# Redesigning a minibinder against RuvC

The target was the crossover junction endodeoxyribonuclease RuvC from Chloroflexota.

Target sequence: MRILGVDPGTVNLGYGIVNGEEEMHMVDCGAISVSSRVPMEERLRSLYDGLSQIIANHRPSEVAIEDPFIGHNVRSAFAIGRAQAIAILAAANKGLPVHYYSPTRIKQQITGYGQSDKQQVQEMVRIQLGLTELPQPSDAADALAVAICHIQQSRLNRWLTEHGSK

Starting binder: QKKSFTAEEVKKERSKFGKKEIKKLLKKLKKKDKSDKKIKIARKILEDLLKSGNYSKFYDYMYIIKSVLQ

The predicted pose of the binder on its target:
């Protein structure tokens, strides 16, 4: 499987692509950055076009998106919600399944501790993917964490199907 | 902070971290009900990894093992 992880941000949208066939390895990562001086409709179009190109280039099998609204602390975060909706739409237009993970779940999965700081998450992403440098920018590292989280959940689901039903 | 590692350093680091985690999780599993089917499978996986020395494969099983311990 090849997973596109997305970190929907207010200024930058992070992305990371991880192959999860045997050992996990990073295919690519980065961020789509759009100036806050650009009108919102053009910013959303740029995010959509950028994500659509990433999907076309790397052909992931599934998309995993961070959802900061899981776990209920209502926040007025329209820019994050809009970026998330664009990522969902880009995946849907390519017929890709979409999966959602809370920030706490991602941190718990990566470090074993749901309240880990950003540096701890990034270092564990580097170690788990066998990288020689911390992924840059930090939004890319966060997006890789989402992808890793989904791969591990998928392996657990498969294992339970094979061993938990009798 | 900006750190750069060689491919060999990364390989050693992953192996060292994996070995440490295998030993830690084995200690936790040994305190669980040994007759539990999921506990038996989890222990077997970690014991085989420890015997083989292939500690980097720990990351393929990490979530399964941690979910069994919850």
């Amino acid at each position: 499987m090849r997973i596109l992880g997305v970190d929907p941000g207010t200024v930058n949208l992070g992305y990371g692509i991880v192959n999860g066939e045997e050992e996990m390895h990073m295919v690519d990562c980065g961020a789509i950055s759009v100036s806050s001086r650009v009108p919102m409709e053009e910013r959303l179009r740029s995010l959509y076009d950028g994500l659509s190109q990433i999907i076309a280039n790397h052909r992931p099998s599934e998309v995993a998106i961070e959802d900061p609204f899981i776990g209920h602390n209502v926040r007025s975060a329209f820019a994050i919600g809009r970026a998330q909706a664009i990522a969902i739409l880009a995946a849907a237009n390519k017929g890709l399944p979409v999966h959602y993970y809370s920030p706490t779940r991602i941190k718990q999965q990566i470090t074993g501790y749901g309240q880990s700081d950003k540096q701890q998450v990034q270092e564990m992403v580097r170690i788990q993917l066998g990288l020689t440098e911390l992924p840059q920018p930090s939004d890319a590292a966060d997006a890789l964490a989402v992808a890793i989280c989904h791969i591990q959940q998928s392996r657990l689901n498969r294992w339970l199907t094979e061993h938990g039903s009798k | 902070q900006k750190k750069s590692f060689t491919a060999e350093e990364v390989k050693k680091e992953r192996s060292k971290f994996g070995k440490k985690e295998i030993k830690k999780l084995l200690k936790k599993l040994k305190k669980k009900d040994k007759s539990d089917k999921k506990i038996k499978i989890a222990r077997k996986i970690l014991e085989d990894l420890l015997k083989s020395g292939n500690y980097s494969k720990f990351y393929d099983y990490m979530y399964i093992i941690k979910s069994v311990l919850q």

All structures and binding effects described here were predicted by a model, and none was measured experimentally.

## F5Y, V10H and K37T

The binder's loop residue Phe5 lay against target Arg126 and Thr132, hydrogen-bonding backbone to backbone with the latter. Val10, in helix 1, touched target Gly130, Leu131 and Thr132, while Lys37, in helix 2, grazed target His163 and Lys166. The triple mutant ranked worse and was dropped. The model could not place it reliably, so no single change could be blamed.

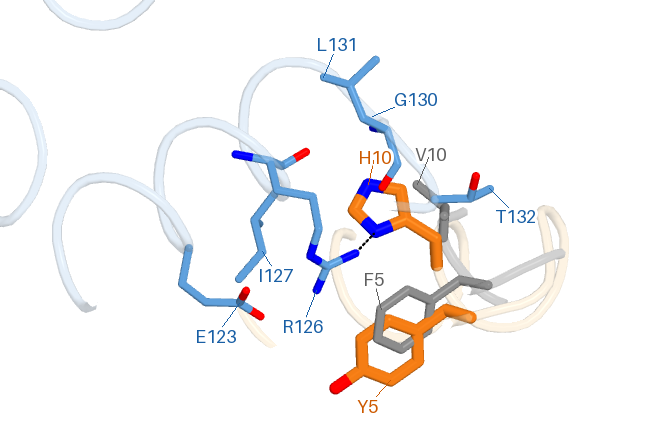
V10H and F5Y near target Arg126, Gly130, Leu131 and Thr132, with old side chains gray, new ones orange and target residues blue. Here and below, any dashes link polar atoms that lie close in one sampled model; the text follows the consensus of the predictions, so the two can differ.

## R14K

Arg14, in binder helix 1, rested on target Ile127 and hydrogen-bonded to the backbone of Ile127 and Gln128. With lysine, predicted affinity was essentially unchanged, and arginine stayed. Lysine touched both residues and kept the Gln128 bond, suggesting that another long, positive side chain could do much the same job.

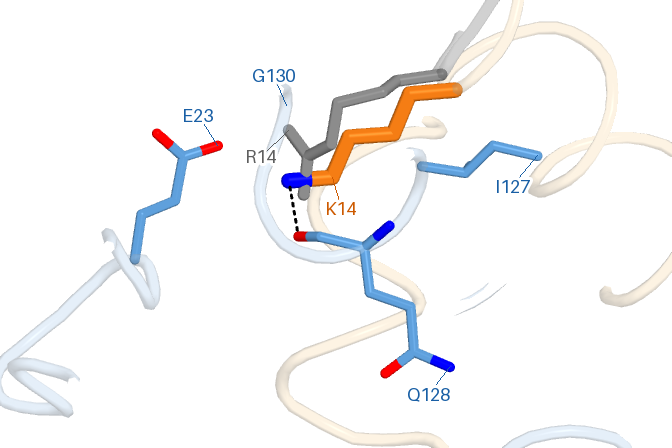
R14K beside target Glu23, Ile127 and Gln128.

## R14P

Proline next replaced the same arginine beside target Ile127 and Gln128. By the model, this mutant was less likely to bind, and it was discarded. No dependable pose emerged. Proline cannot donate hydrogen bonds, and it probably also distorted the helix.

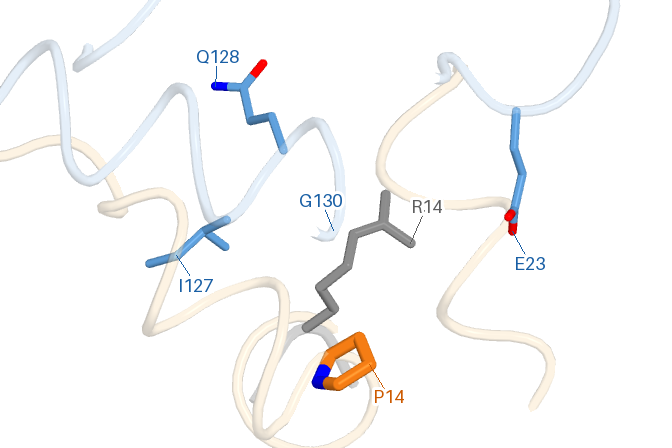
R14P, laid onto the earlier design's pose, near target Ile127 and Gln128.

## E13A

Glu13, in binder helix 1, formed a salt bridge with target Arg126 and touched Ile127, but sat near the like charge of Glu123. Alanine ranked worse and was not kept. Its binding pose was uncertain; losing a polar partner for Arg126 may have outweighed any relief from repulsion.

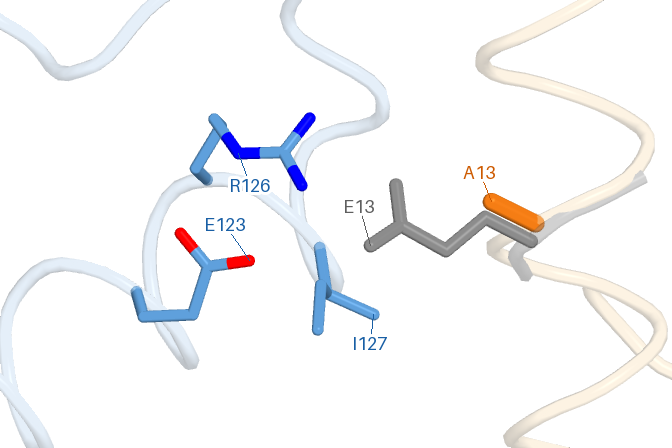
E13A with target Glu123, Arg126 and Ile127.

## Y63Q

Tyr63, in binder helix 3, hydrogen-bonded to target Arg105 and Gln153 and lay against Gln109, Gln152, Gln153 and Leu156. The ranking hardly moved, leaving the starting design as the running best. Glutamine still touched Gln152 and Leu156 and made its own hydrogen bond to Gln109, so the aromatic ring appeared dispensable on this largely polar patch.

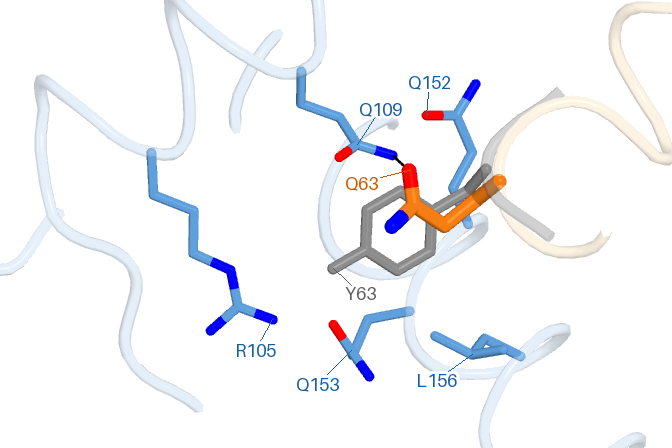
Y63Q among target Arg105, Gln109, Gln152, Gln153 and Leu156.

## V10A

Binder Val10 pressed against the target loop from Gly130 to Thr132. Predicted affinity increased with alanine, making this the running best. Ala10 touched only Thr132. Elsewhere, binder Arg14 gained contact with target Gln128 and binder Phe17 with target Ile127, while the hydrogen bonds to target Ile127 and Gln153 were lost. A smaller residue that favors helices may have let helix 1 settle more comfortably.

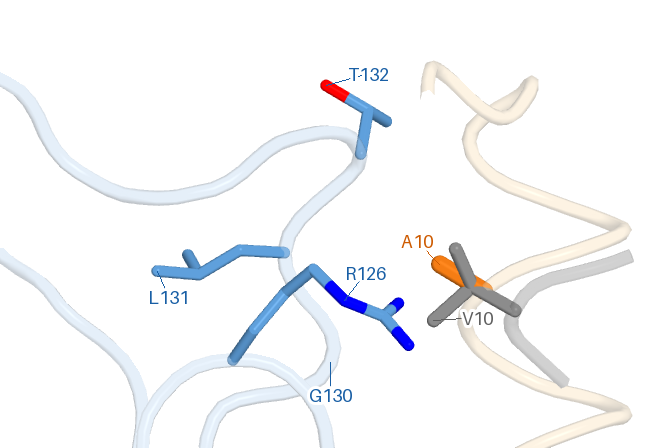
V10A facing target Gly130, Leu131 and Thr132.

## S4E

Ser4, in the binder's N-terminal loop, only brushed target Thr132 and Glu133. Glutamate ranked worse than the running best, so serine remained. The new carboxylate sat near Glu133, making charge repulsion the likely cause.

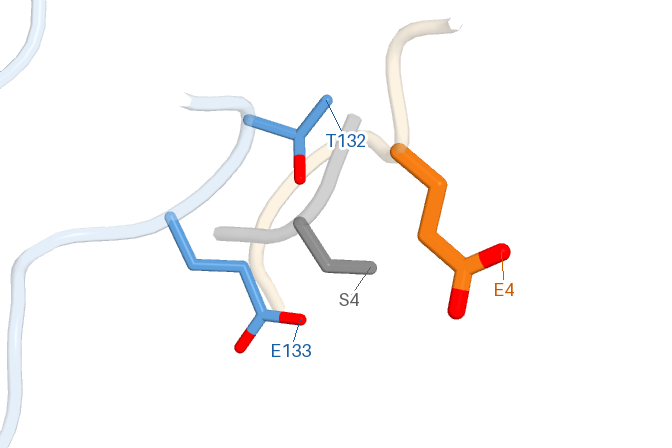
S4E next to target Thr132 and Glu133.

## K66L

Lys66, in binder helix 3, had no consistent contact with the target. Leucine decreased predicted affinity and was rejected. It reached target Gly112, and the binder shifted, adding contacts with target Thr111, Ile127 and Arg155. However, binder Phe5 lost its packing against target Arg126 and its backbone bond to Thr132, which probably cost more than the new contacts returned.

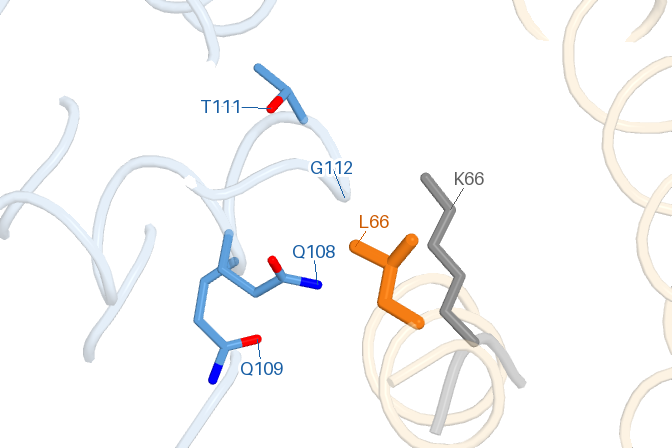
K66L near target Gln109, Thr111 and Gly112.

## A7K

Ala7, in binder helix 1, made glancing contact with target Thr132. The model found the lysine mutant about as likely to bind, and the running best stood. Lysine also just skimmed Thr132, as might be expected at the edge of an interface.

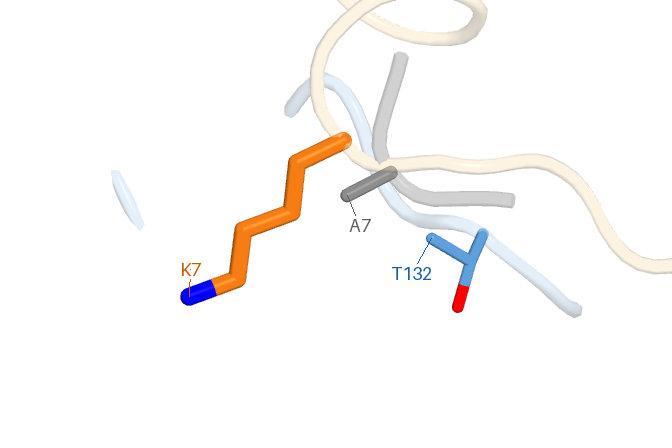
A7K beside target Thr132.

## E13M

Methionine replaced binder Glu13, the salt-bridge partner of target Arg126. This mutant ranked worse and was set aside. As with alanine, the model found no convincing pose, suggesting that length could not substitute for a polar group able to engage the arginine.

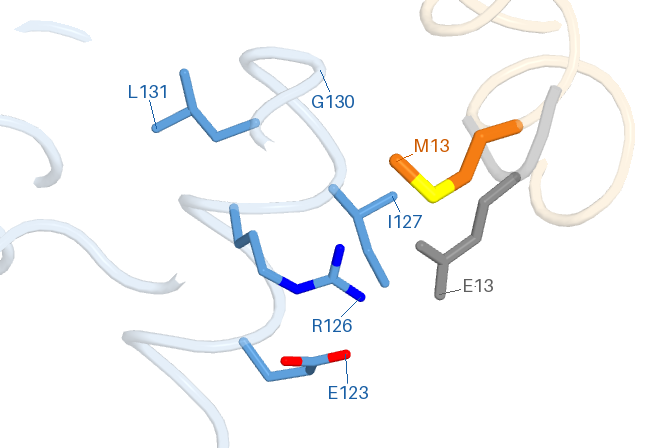
E13M with target Glu123, Arg126 and Ile127.

## D60Q

Asp60, in binder helix 3, lay against target Arg155 in a salt bridge. Predicted affinity increased greatly with glutamine, which joined Ala10 in the running best. Gln60 still touched Arg155, but also reached target Glu22 and hydrogen-bonded to its backbone. The binder's Tyr59 gained a backbone hydrogen bond with target Gln152. Despite its salt bridge, the short, negative aspartate was probably a poor match for a site bordered by the target's Glu22 and Glu23.

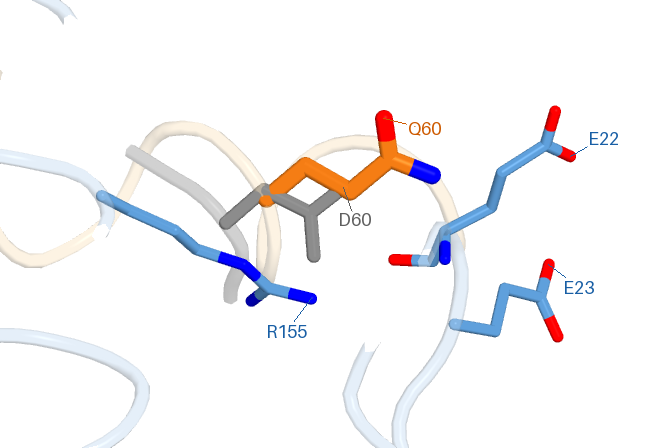
D60Q with target Glu22, Glu23 and Arg155.

## K3G, F17S and Y63R

In the binder, loop residue Lys3 grazed target Glu123 and Thr132 to Leu134; Phe17, in helix 1, covered target Met124 and Ile127; and Tyr63 met target Gln109, Gln152, Gln153 and Leu156. Together the changes ranked worse, and none was kept. Gly3 made no lasting contact, Ser17 scarcely reached its partners, and Arg63 no longer touched Gln153. Lost hydrophobic packing at position 17 was a plausible cause, though it was not tested alone.

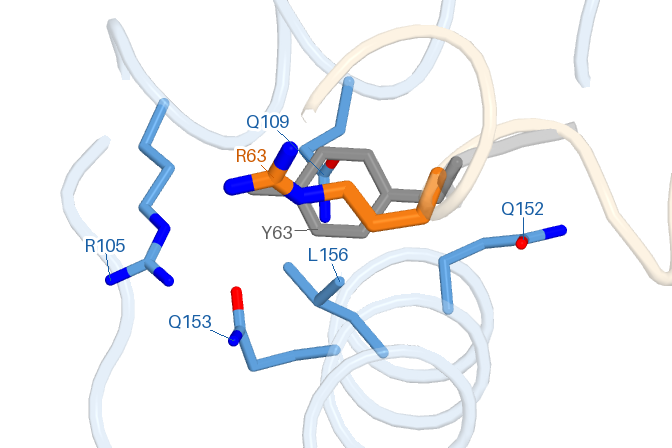
Y63R among target Arg105, Gln109, Gln152 and Leu156.

## R14K, F17T and I64V

Binder Arg14 bonded to the backbone of target Gln128, and binder Phe17 covered target Met124 and Ile127. Ile64, in binder helix 3, nestled against target Arg155, Leu156 and Trp159. Predicted affinity decreased, so the running best was retained. Lys14 kept the backbone bond and added a salt bridge to target Glu23, but Thr17 lost Met124 and Val64 lost Arg155. Since R14K alone had been neutral earlier, the smaller side chains at 17 and 64 were the likelier culprits.

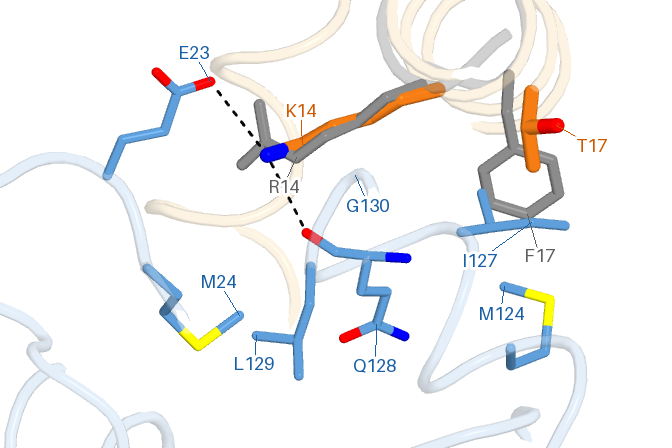
R14K and F17T near target Glu23, Met124, Ile127 and Gln128.

## Q60K

Binder Gln60 touched target Glu22 and Arg155 and bonded to the Glu22 backbone. By the model, the lysine mutant was more likely to bind, and it became the running best. Lys60 exchanged those contacts for a salt bridge with Glu22. The progression from negative to neutral to positive suggested that the target's acidic loop mattered more here than Arg155.

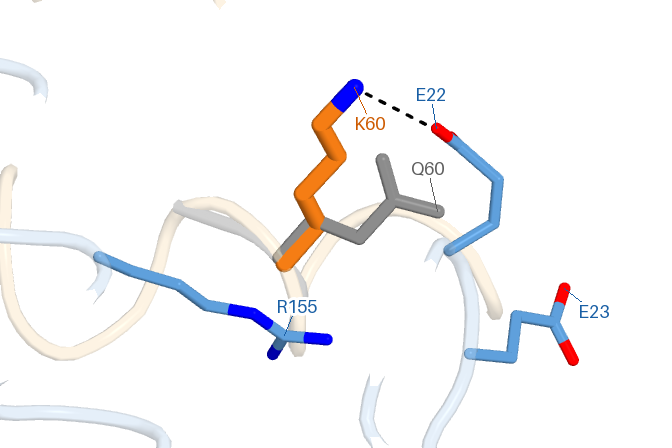
Q60K with target Glu22, Glu23 and Arg155.

## F5Y, E13Q and S67H

Binder Phe5 lay on target Arg126 and Thr132, and binder Glu13 paired with that arginine near target Glu123. Ser67, in binder helix 3, touched target Leu156. The combination ranked better, and all three changes were carried forward.

Tyr5 preserved the phenylalanine's contacts, including the backbone bond. Gln13 hydrogen-bonded to Arg126 without placing a negative charge beside Glu123, and His67 spanned target Leu156 and Leu160. Reduced repulsion or broader packing could have helped, but the contributions could not be separated.

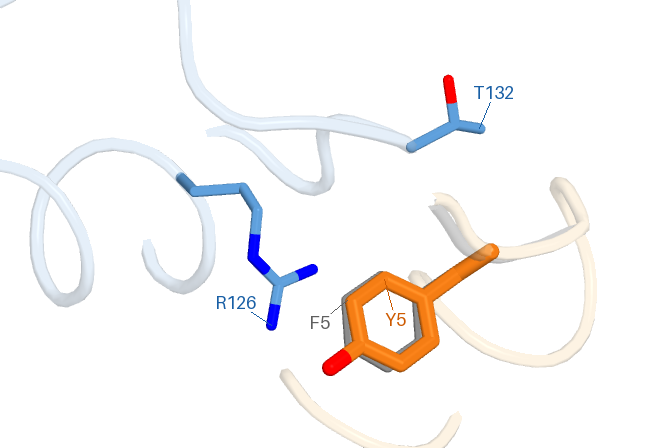
F5Y against target Arg126 and Thr132.

## Y5M, R14S and S56V

Binder Tyr5 held target Arg126 and Thr132. Binder Arg14 engaged target Ile127 and Gln128 and by now formed a salt bridge with target Glu23, which also hydrogen-bonded to Ser56 in binder helix 3. Predicted affinity decreased, and the mutant was dropped.

Met5 touched only Thr132, without the backbone bond. Ser14 contacted Ile127 and bonded to its backbone, while Val56 merely grazed Glu23. Although binder Lys60 gained contact with target Arg155, the looser hold on the Glu23 and Thr132 loops probably outweighed it.

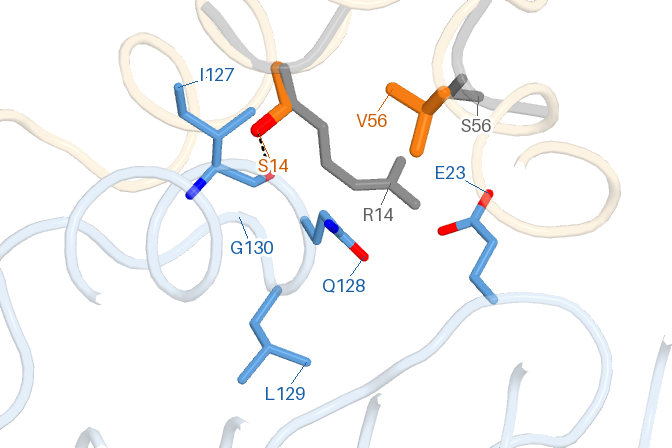
R14S and S56V near target Glu23, Ile127 and Gln128.

## The final design: F5Y, V10A, E13Q, D60K and S67H

The best design overall ranked far better than the start, and its interface was predicted with confidence.

Final binder: QKKSYTAEEAKKQRSKFGKKEIKKLLKKLKKKDKSDKKIKIARKILEDLLKSGNYSKFYKYMYIIKHVLQ

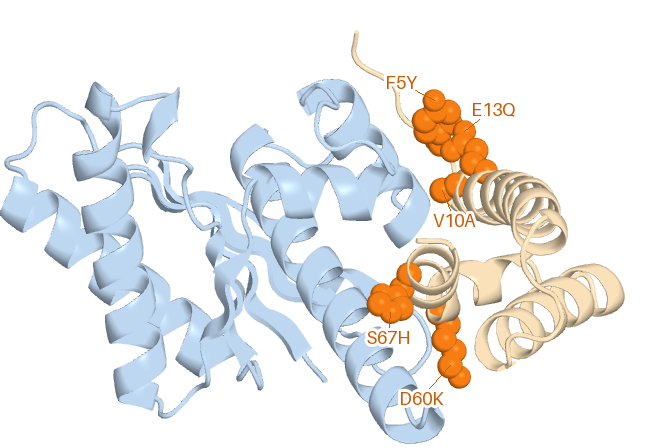
The final complex, with the target pale blue, the binder pale orange and side chains that differ from the start as orange spheres.

## What this target wants from a binder

Around binder helix 1, the predictions favored a small residue at 10 and a polar partner for target Arg126 at 13. Position 14 suited a long, positive side chain reaching target Gln128 and Glu23. Aromatic residues seemed preferable at 5, against target Arg126 and Thr132, and at 17, over target Met124 and Ile127, though these were only changed in combinations.

In helix 3, the clearest preference was at 60, facing target Glu22: lysine over glutamine, and glutamine far over aspartate. The best design also used Ser56 to bond to target Glu23, and Ile64 and His67 to cover the target's hydrophobic Leu156, Trp159 and Leu160. Position 63 accepted tyrosine or glutamine.

The predictions argued against acidic residues at 4 or 60, proline at 14, alanine or methionine at 13, and leucine at 66, whose added contacts came with the loss of the backbone bond to target Thr132.